User: The target is an SRPBCC family protein from Actinomycetes.

Target sequence: MGTPNGTAGHTRPGSPMPGSPMAWGATQAEWDRNYPSDDGLRPGWLRMVRAVPCAAPPDAVWPWLCQLQVAPYSYDLLDNRGRRSPRHLTPGLTDLTVGQDFMTIFQLEEFVTRSRLTLSVKPGGPTRLFGAGWITYAVEPDGRGSRLVGALAFPERRGVLGAVSNALLPWGDLVMMRKQLLTLADLAAR

Starting nanobody, numbered sequentially like the target: QVQLVESGGGLAKPGGSLRLSCVATGTTFSLSRLGWYRQAPGKDRELVAEIIRRVTKYYADSVKGRFTISRDDAKNAVYLQMSDLKSEDTAVYYCNIIISRDRAVGIERYDYWGQGTRVTVSS

Predicted structure:
């Protein structure tokens, strides 16, 4: 009855050149890996994979990924309404529940403890204001430390309204995610 | 072997309703993406509606407000409730299910398609 597996129904962009803004900091292997955020990709959507090294092992990084429940850890003025992101771990945040809020406008779609978690923009107001979007945050061992990866899937914005929307979106561009990943990596290594 | 069984297609009048069903069997995988596509004669297959993971739903602009996609995880099923049908909704409707298996920091994806169920909307 059913159709056999043949072609993946959800294509992704071809491999970018190393050093591309779409793959900032990521190795070819990290770019080539499939992430749960890729489930959000559709024709005309952008895929980005960013990565930073972290001196701390994954077990130390994971609680800081969970910490995104309470703050974005990027530019607080722009994406945290001026409130400072906590610089110490908040107790109890590693007990995750699918569907819970992250960073105000996101909801938790799935996770693998000490390895990854995936967020999507909440339906309704957040999607109308910021558009749909998906992020997987992943941490993988790298020697005594780790690699902290952010994989994104977002619709391409076009025209004047698209340009304005991209400027108002507090995360998803290179500057904001770079700051976020480096901040989390620094906090985990302390 | 994963198999998709589609049902609910047929003939309808403009303004009418149909409910499409797609039941997956033979899987031990978590469903990650469930959707309906359609293909009218002489045209490319297009996305109609989909559910991604838990609750995120997308609809083509041409069907928004008229079609509703839903899922029943206990039955491994996805449904498309079509209301206020129009002649341009005439097409073969295909169920698409993507099943993901976890791998360390990433996933493996397995893409399945139904054989299609015909929907005809005419006076």
């Amino acid at each position: 009855m059913g159709t056999p597996n043949g072609t993946a129904g959800h294509t992704r962009p071809g491999s970018p050149m190393p050093g591309s803004p779409m793959a900032w900091g990521a190795t070819q292997a990290e770019w080539d890996r499939n992430y749960p955020s890729d489930d959000g990709l559709r024709p005309g959507w952008l895929r980005m994979v960013r990565a930073v090294p972290c001196a701390a092992p994954p077990d130390a990084v994971w609680p800081w990924l969970c910490q995104l429940q309470v703050a974005p850890y990027s530019y607080d003025l722009l994406d945290n309404r001026g409130r400072r992101s906590p610089r110490h771990l908040t107790p109890g945040l590693t007990d995750l529940t699918v569907g819970q809020d992250f960073m105000t406008i996101f909801q938790l779609e799935e996770f693998v403890t000490r390895s990854r978690l995936t967020l999507s923009v909440k339906p309704g107001g957040p999607t109308r204001l910021f558009g749909a979007g998906w992020i997987t945050y992943a941490v993988e061992p790298d020697g005594r430390g780790s690699r902290l990866v952010g994989a994104l899937a977002f619709p391409e914005r076009r025209g004047v309204l698209g340009a304005v929307s991209n400027a108002l979106l507090p995360w998803g561009d290179l500057v904001m995610m770079r700051k976020q990943l480096l901040t989390l990596a620094d906090l985990a290594a302390r | 072997q994963v198999q998709l069984v589609e049902s609910g297609g047929g003939l309808a009048k403009p303004g009418g309703s149909l409910r499409l069903s797609c039941v997956a069997t033979g899987t031990t995988f978590s469903l990650s993406r469930l959707g309906w596509y359609r293909q009218a004669p002489g045209k490319d297959r297009e996305l109609v509606a989909e559910i991604i993971r838990r609750v995120t739903k997308y609809y083509a602009d041409s069907v928004k407000g008229r079609f509703t996609i839903s899922r029943d995880d206990a039955k491994n099923a996805v449904y498309l409730q079509m209301s206020d049908l129009k002649s341009e909704d005439t097409a073969v409707y295909y169920c698409n299910i993507i099943i993901s298996r976890d791998r360390a920091v990433g996933i493996e994806r397995y893409d399945y398609w139904g054989q299609g169920t015909r929907v005809t909307v005419s006076s």

Advisor: Every structure and binding effect discussed here is a computed prediction, not a measurement.

User: How would you categorise the nanobody replacement Ser32→His?

Advisor: Affinity-reducing, by prediction. Ser32 in CDR1 only grazes target Asp39, and with histidine the complex cannot be placed reliably. The ring may need more room than this spot offers.

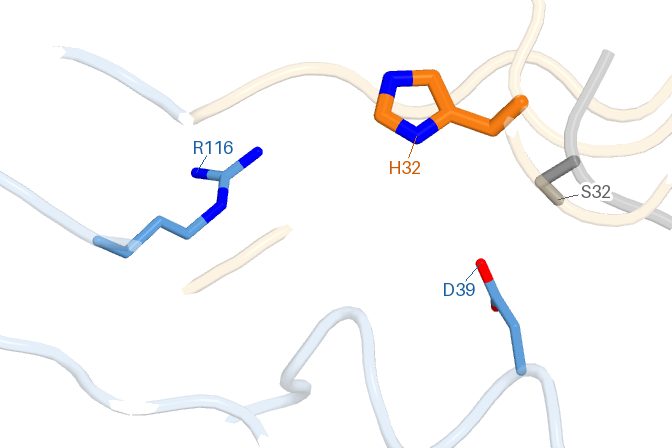
Ser32→His near target Asp39 and Arg116, with the old side chain gray, the new one orange and target residues blue. Each close-up shows one of several predicted models, with close polar atoms joined by dashes; the text counts only contacts that most of the models share.

User: Is Ile107→Leu likely to strengthen binding?

Advisor: No, it is predicted to be about neutral. Both side chains rest against target Asn34 and Pro36, so this CDR3 site seems to accept either shape. Leucine adds backbone hydrogen bonding with Asn34, to no clear benefit. The template, meaning the best design so far, remains the starting sequence.

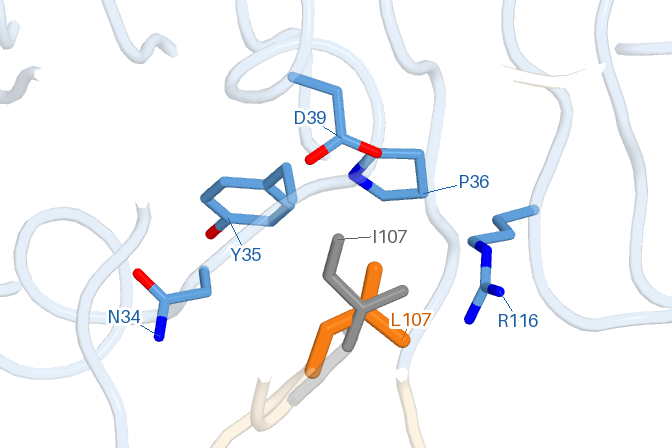
Ile107→Leu with target Asn34, Tyr35, Pro36, Asp39 and Arg116.

User: Is Asp102→Asn an upgrade over the template?

Advisor: No, it's a predicted downgrade. Asp102 in CDR3 forms a salt bridge with target Arg116, and the asparagine candidate has no dependable binding arrangement. Since the side chains are similar in size, the negative charge probably matters.

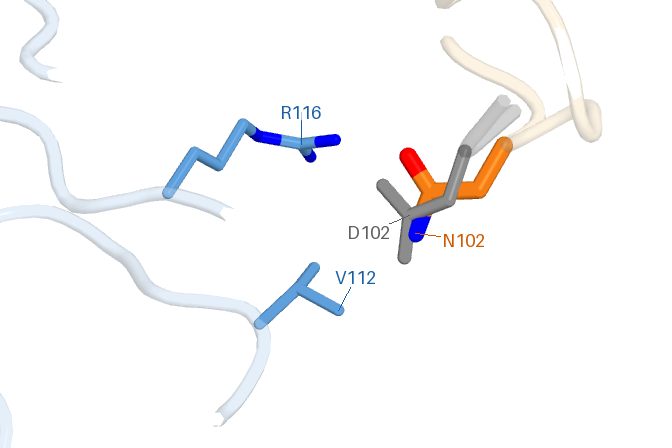
Asp102→Asn, overlaid on the earlier design's pose, with target Val112 and Arg116.

User: Does Tyr110→Ser undermine what the template does well?

Advisor: Yes, the predictions say it does. Tyr110 merely brushes target Asn5, yet serine leaves the docking uncertain. So faint a contact hardly explains this; the ring may support CDR3 itself.

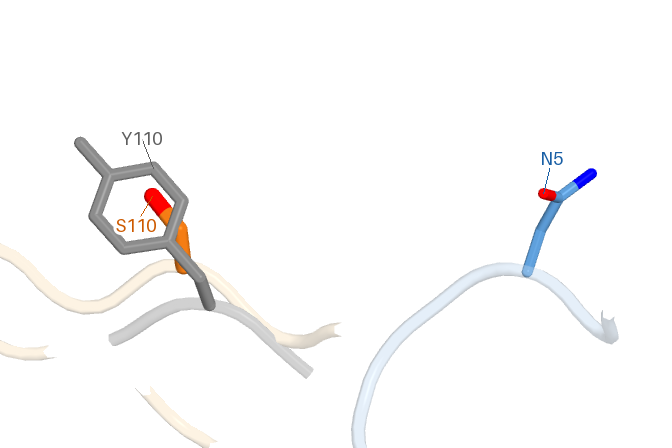
Tyr110→Ser near target Asn5.

User: Is binding worse or better with Val55→Asp?

Advisor: Better, as modelled, and this becomes the template. In CDR2, valine's packing against target Gln107 gives way to a hydrogen bond, which plausibly suits that amide better. The gain comes despite a nearby like charge, target Glu109, and the loss of binder Thr56's hydrogen bond to it. Binder Arg53 also leaves target Glu109 and Glu110.

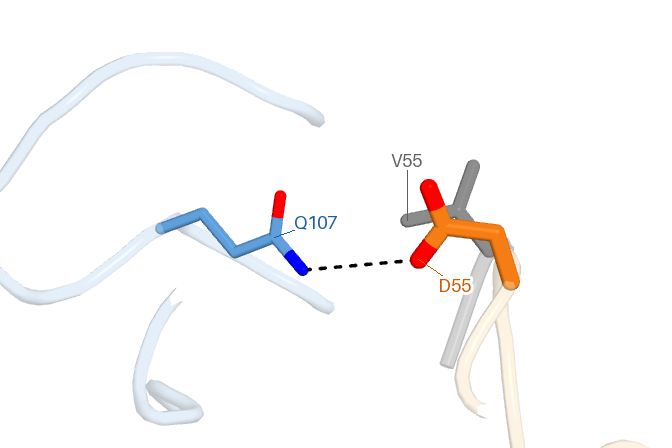
Val55→Asp beside target Gln107.

User: Which category does Arg103→Val fall into?

Advisor: Predicted affinity-enhancing, so it joins Asp55 in the template. Neither residue holds a lasting target contact, but the nanobody shifts, and binder Val105 gains a backbone hydrogen bond to target Arg116. The benefit looks indirect, perhaps through how CDR3 settles.

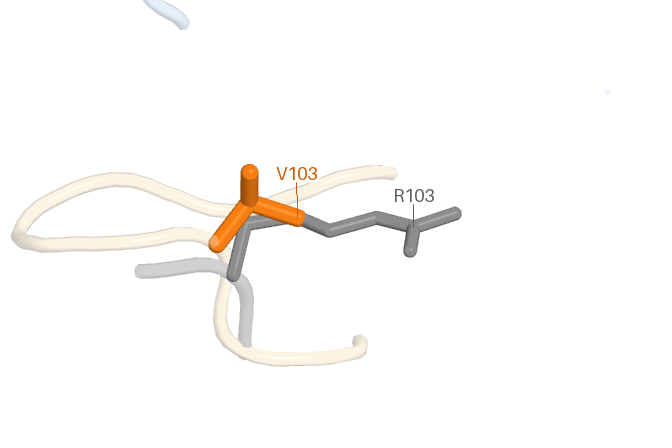
Arg103→Val, with no target residue close enough to draw.

User: Is Ser100→Thr likely to tighten binding?

Advisor: No, it is expected to weaken it. Neither side chain steadily engages the target. However, binder Val105 and Gly106 lose their backbone hydrogen bonds to target Arg116, and Val105 leaves target Ala138. The added methyl may disturb this version of CDR3, and new packing between binder Trp113 and target Met1 does not compensate.

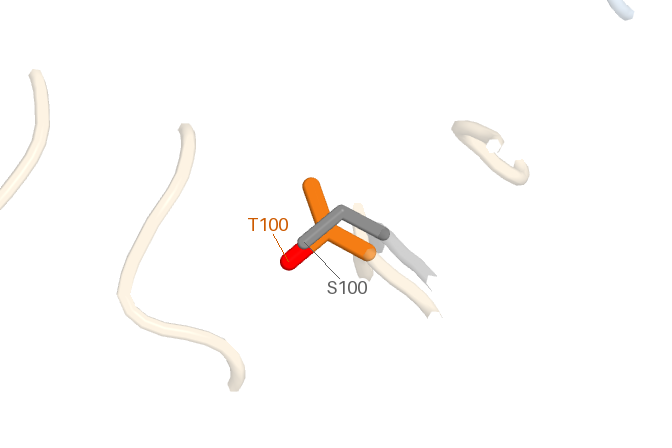
Ser100→Thr, with no target residue within drawing range.

User: Would Ile107→Tyr be an upgrade?

Advisor: No, it's a large predicted downgrade. Tyrosine keeps isoleucine's packing on target Asn34, Tyr35 and Pro36, reaches target Arg116 and hydrogen-bonds to target Asp39. But binder Val105 loses its hold on target Arg33 and Arg116, and binder Ile52 leaves Asp39. Since leucine was tolerated, the larger ring probably displaces useful neighbours.

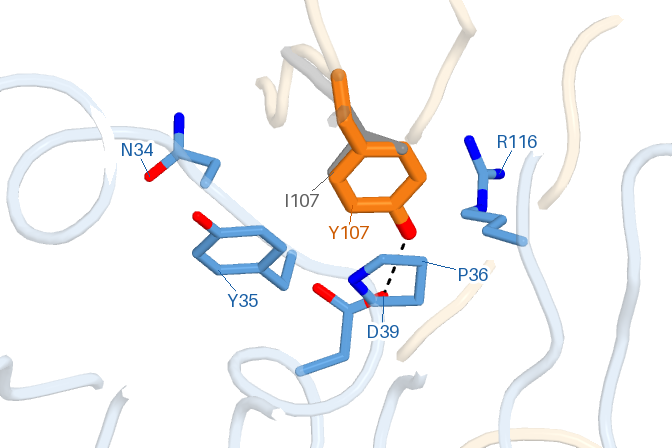
Ile107→Tyr among target Asn34, Tyr35, Pro36, Asp39 and Arg116.

User: Does Ala104→Gly undercut the template's strengths?

Advisor: No, it is predicted to build on them, and Gly104 is carried forward. Both residues only skim target Ser115 and Arg116, so contacts don't explain the gain. Glycine may let CDR3 turn with less strain.

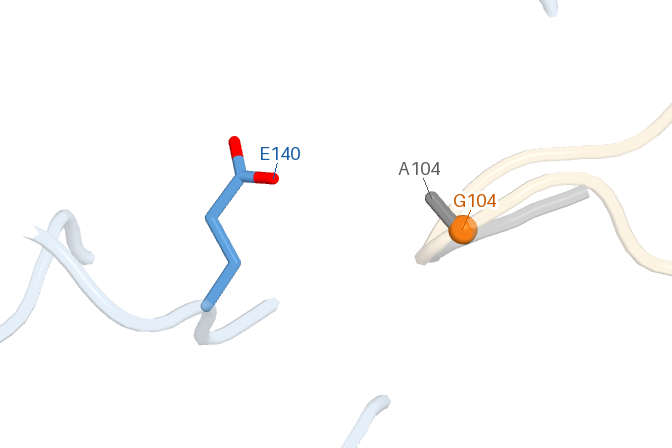
Ala104→Gly near target Glu140.

User: With Gly104 in place, is binding worse or better with Ser100→Thr?

Advisor: Neither; predicted binding is about unchanged, so serine stays. Position 100 still has no stable target contact, while binder Asp111 now meets target Asn5. The bonds to target Arg116 survive this time, perhaps because the more flexible loop accommodates the methyl.

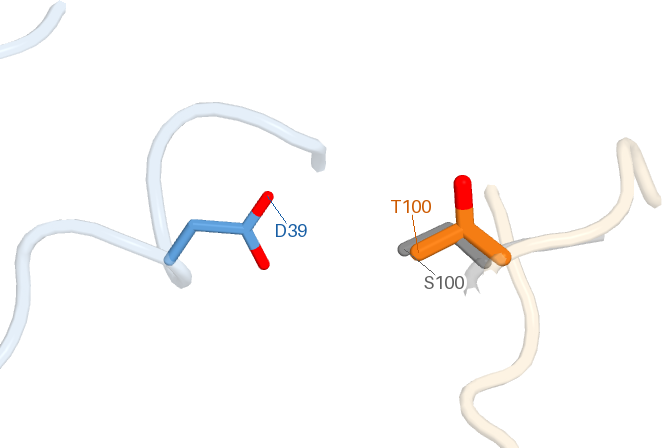
Ser100→Thr near target Asp39.

User: How would you classify Arg54→Ala?

Advisor: Strongly affinity-reducing, by prediction. Arg54 in CDR2 lies against target Gly99 and hydrogen-bonds to target Gln107. Alanine retains only the backbone bond to target Glu109, and binder Asp55 loses Gln107 too. Although binder Arg53 and Thr56 regain Glu109, the long polar side chain seems necessary to secure this strand.

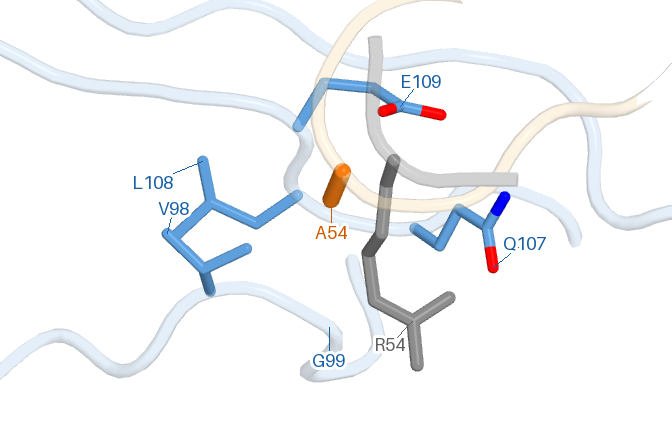
Arg54→Ala with target Val98, Gly99, Gln107, Leu108 and Glu109.

User: Is Thr56→Gly likely to strengthen binding?

Advisor: No, it is predicted to weaken it greatly. Threonine sits against target Trp134, a contact glycine cannot keep. Binder Arg54 also loses target Gly99 and Gln107, and binder Arg33 loses its bond to target Asp39's backbone. Threonine probably both covers the ring and steadies CDR2.

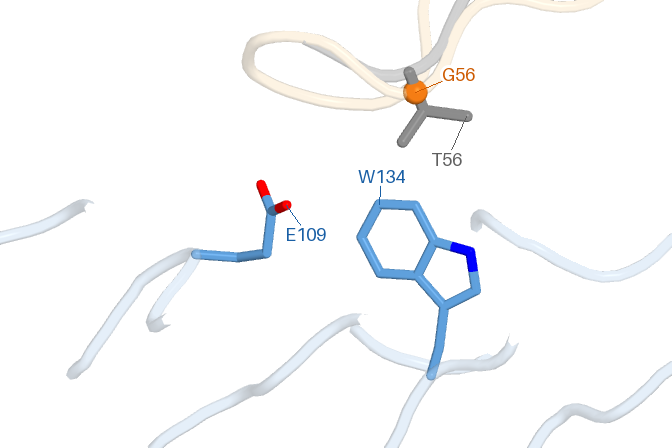
Thr56→Gly beside target Glu109 and Trp134.

User: Is the nanobody's Arg109→Gln an upgrade?

Advisor: No, it's a sideways move in the predictions, and arginine stays. The salt bridge from this CDR3 position to target Asp39 becomes a hydrogen bond, suggesting that a neutral donor is enough here.

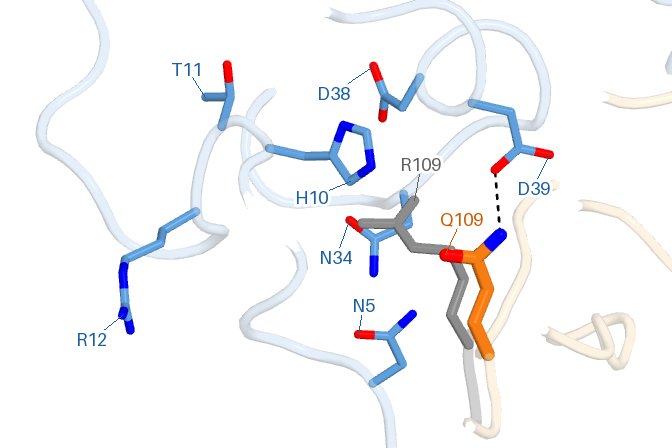
Arg109→Gln with target Asp39 and surrounding residues, including Asn34 and Asp38.

User: Does Ile52→Arg undermine the template?

Advisor: Yes, severely, according to the predictions. Isoleucine nestles against target Asp39 and Trp134, whereas arginine loses that packing and brings positive charge near target Arg42. Binder Arg53, Arg54 and Asp55 also lose contacts. Repulsion and extra length may together unseat CDR2.

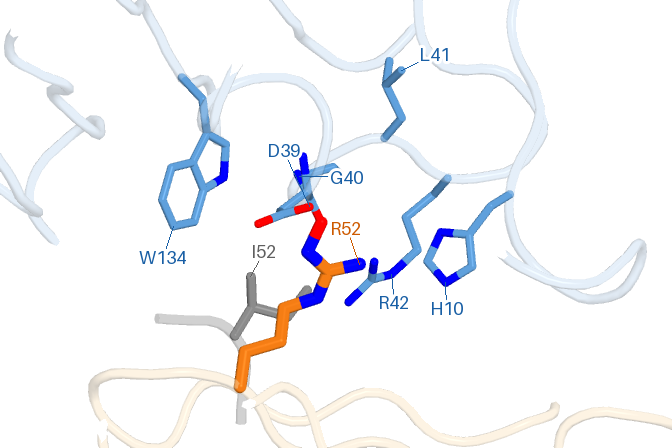
Ile52→Arg with nearby target residues, including Asp39, Arg42 and Trp134.

User: Is binding worse or better with Gly104→Pro?

Advisor: Worse, as computed. The light touch moves from target Ser115 and Arg116 to target Arg33. Binder Val105 loses target Arg116 and Ala138, and binder Asp55 loses target Gln107. With glycine also ahead of alanine, this turn appears to favor backbone freedom, which proline restricts.

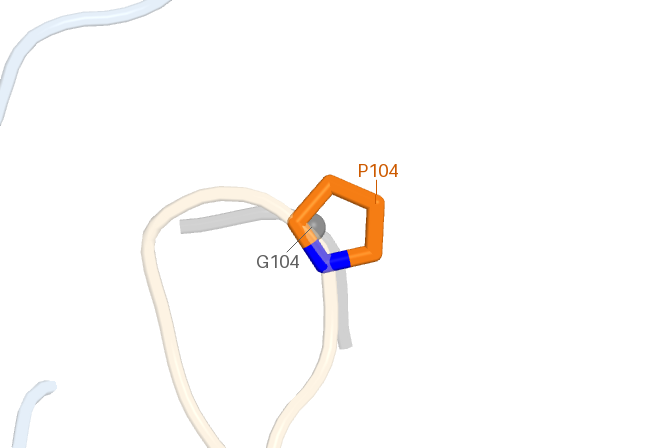
Gly104→Pro, with no target residue near enough to show.

User: How would you categorise Arg53→Ala?

Advisor: Affinity-reducing, by prediction. Alanine still touches target Trp134 but gives up the salt bridge to target Asp39. Binder Arg54 pairs with target Glu109 while leaving Gly99, and binder Asp55 loses target Gln107. Arg53's charge and reach probably help anchor the loop.

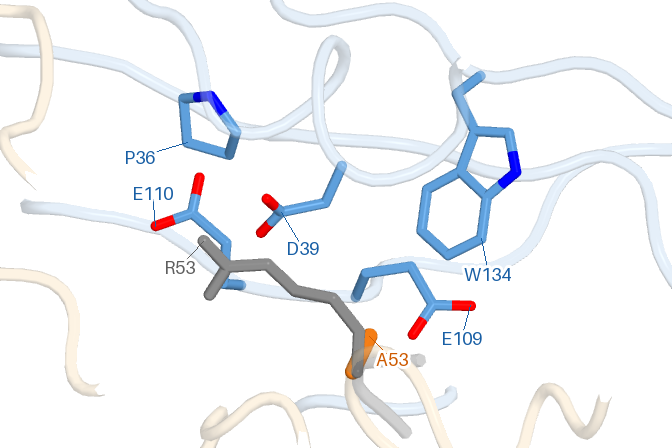
Arg53→Ala with target Pro36, Asp39, Glu109, Glu110 and Trp134.

User: Which design is best overall, and what does this target want?

Advisor: The template carrying Val55→Asp + Arg103→Val + Ala104→Gly, with a confidently modelled interface and far better predicted binding than the start.

Final sequence: QVQLVESGGGLAKPGGSLRLSCVATGTTFSLSRLGWYRQAPGKDRELVAEIIRRDTKYYADSVKGRFTISRDDAKNAVYLQMSDLKSEDTAVYYCNIIISRDVGVGIERYDYWGQGTRVTVSS

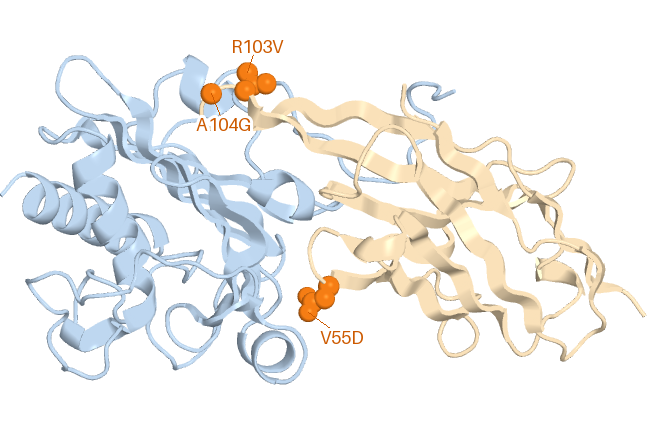
The final complex, with the target pale blue, the binder pale orange and side chains that differ from the start as orange spheres.

In CDR2, the predictions favor hydrophobic Ile52 and compact Thr56 against target Trp134, positive Arg53 at target Asp39, and hydrogen-bonding Arg54 and Asp55 at target Gln107. Binder Glu50 and Tyr58 meet target Arg42, though neither was varied.

In CDR3, they favor negative Asp102 opposite target Arg116, an aliphatic residue at 107 against target Asn34 to Pro36, and a hydrogen-bond donor at 109 for target Asp39. Val103 and Gly104 seem to help by shaping the loop, whose backbone binds Arg116.

They disfavor bulky rings at binder positions 32 and 107, arginine at 52, proline at 104, neutralising Asp102, and trimming Arg53, Arg54, Thr56 or Tyr110.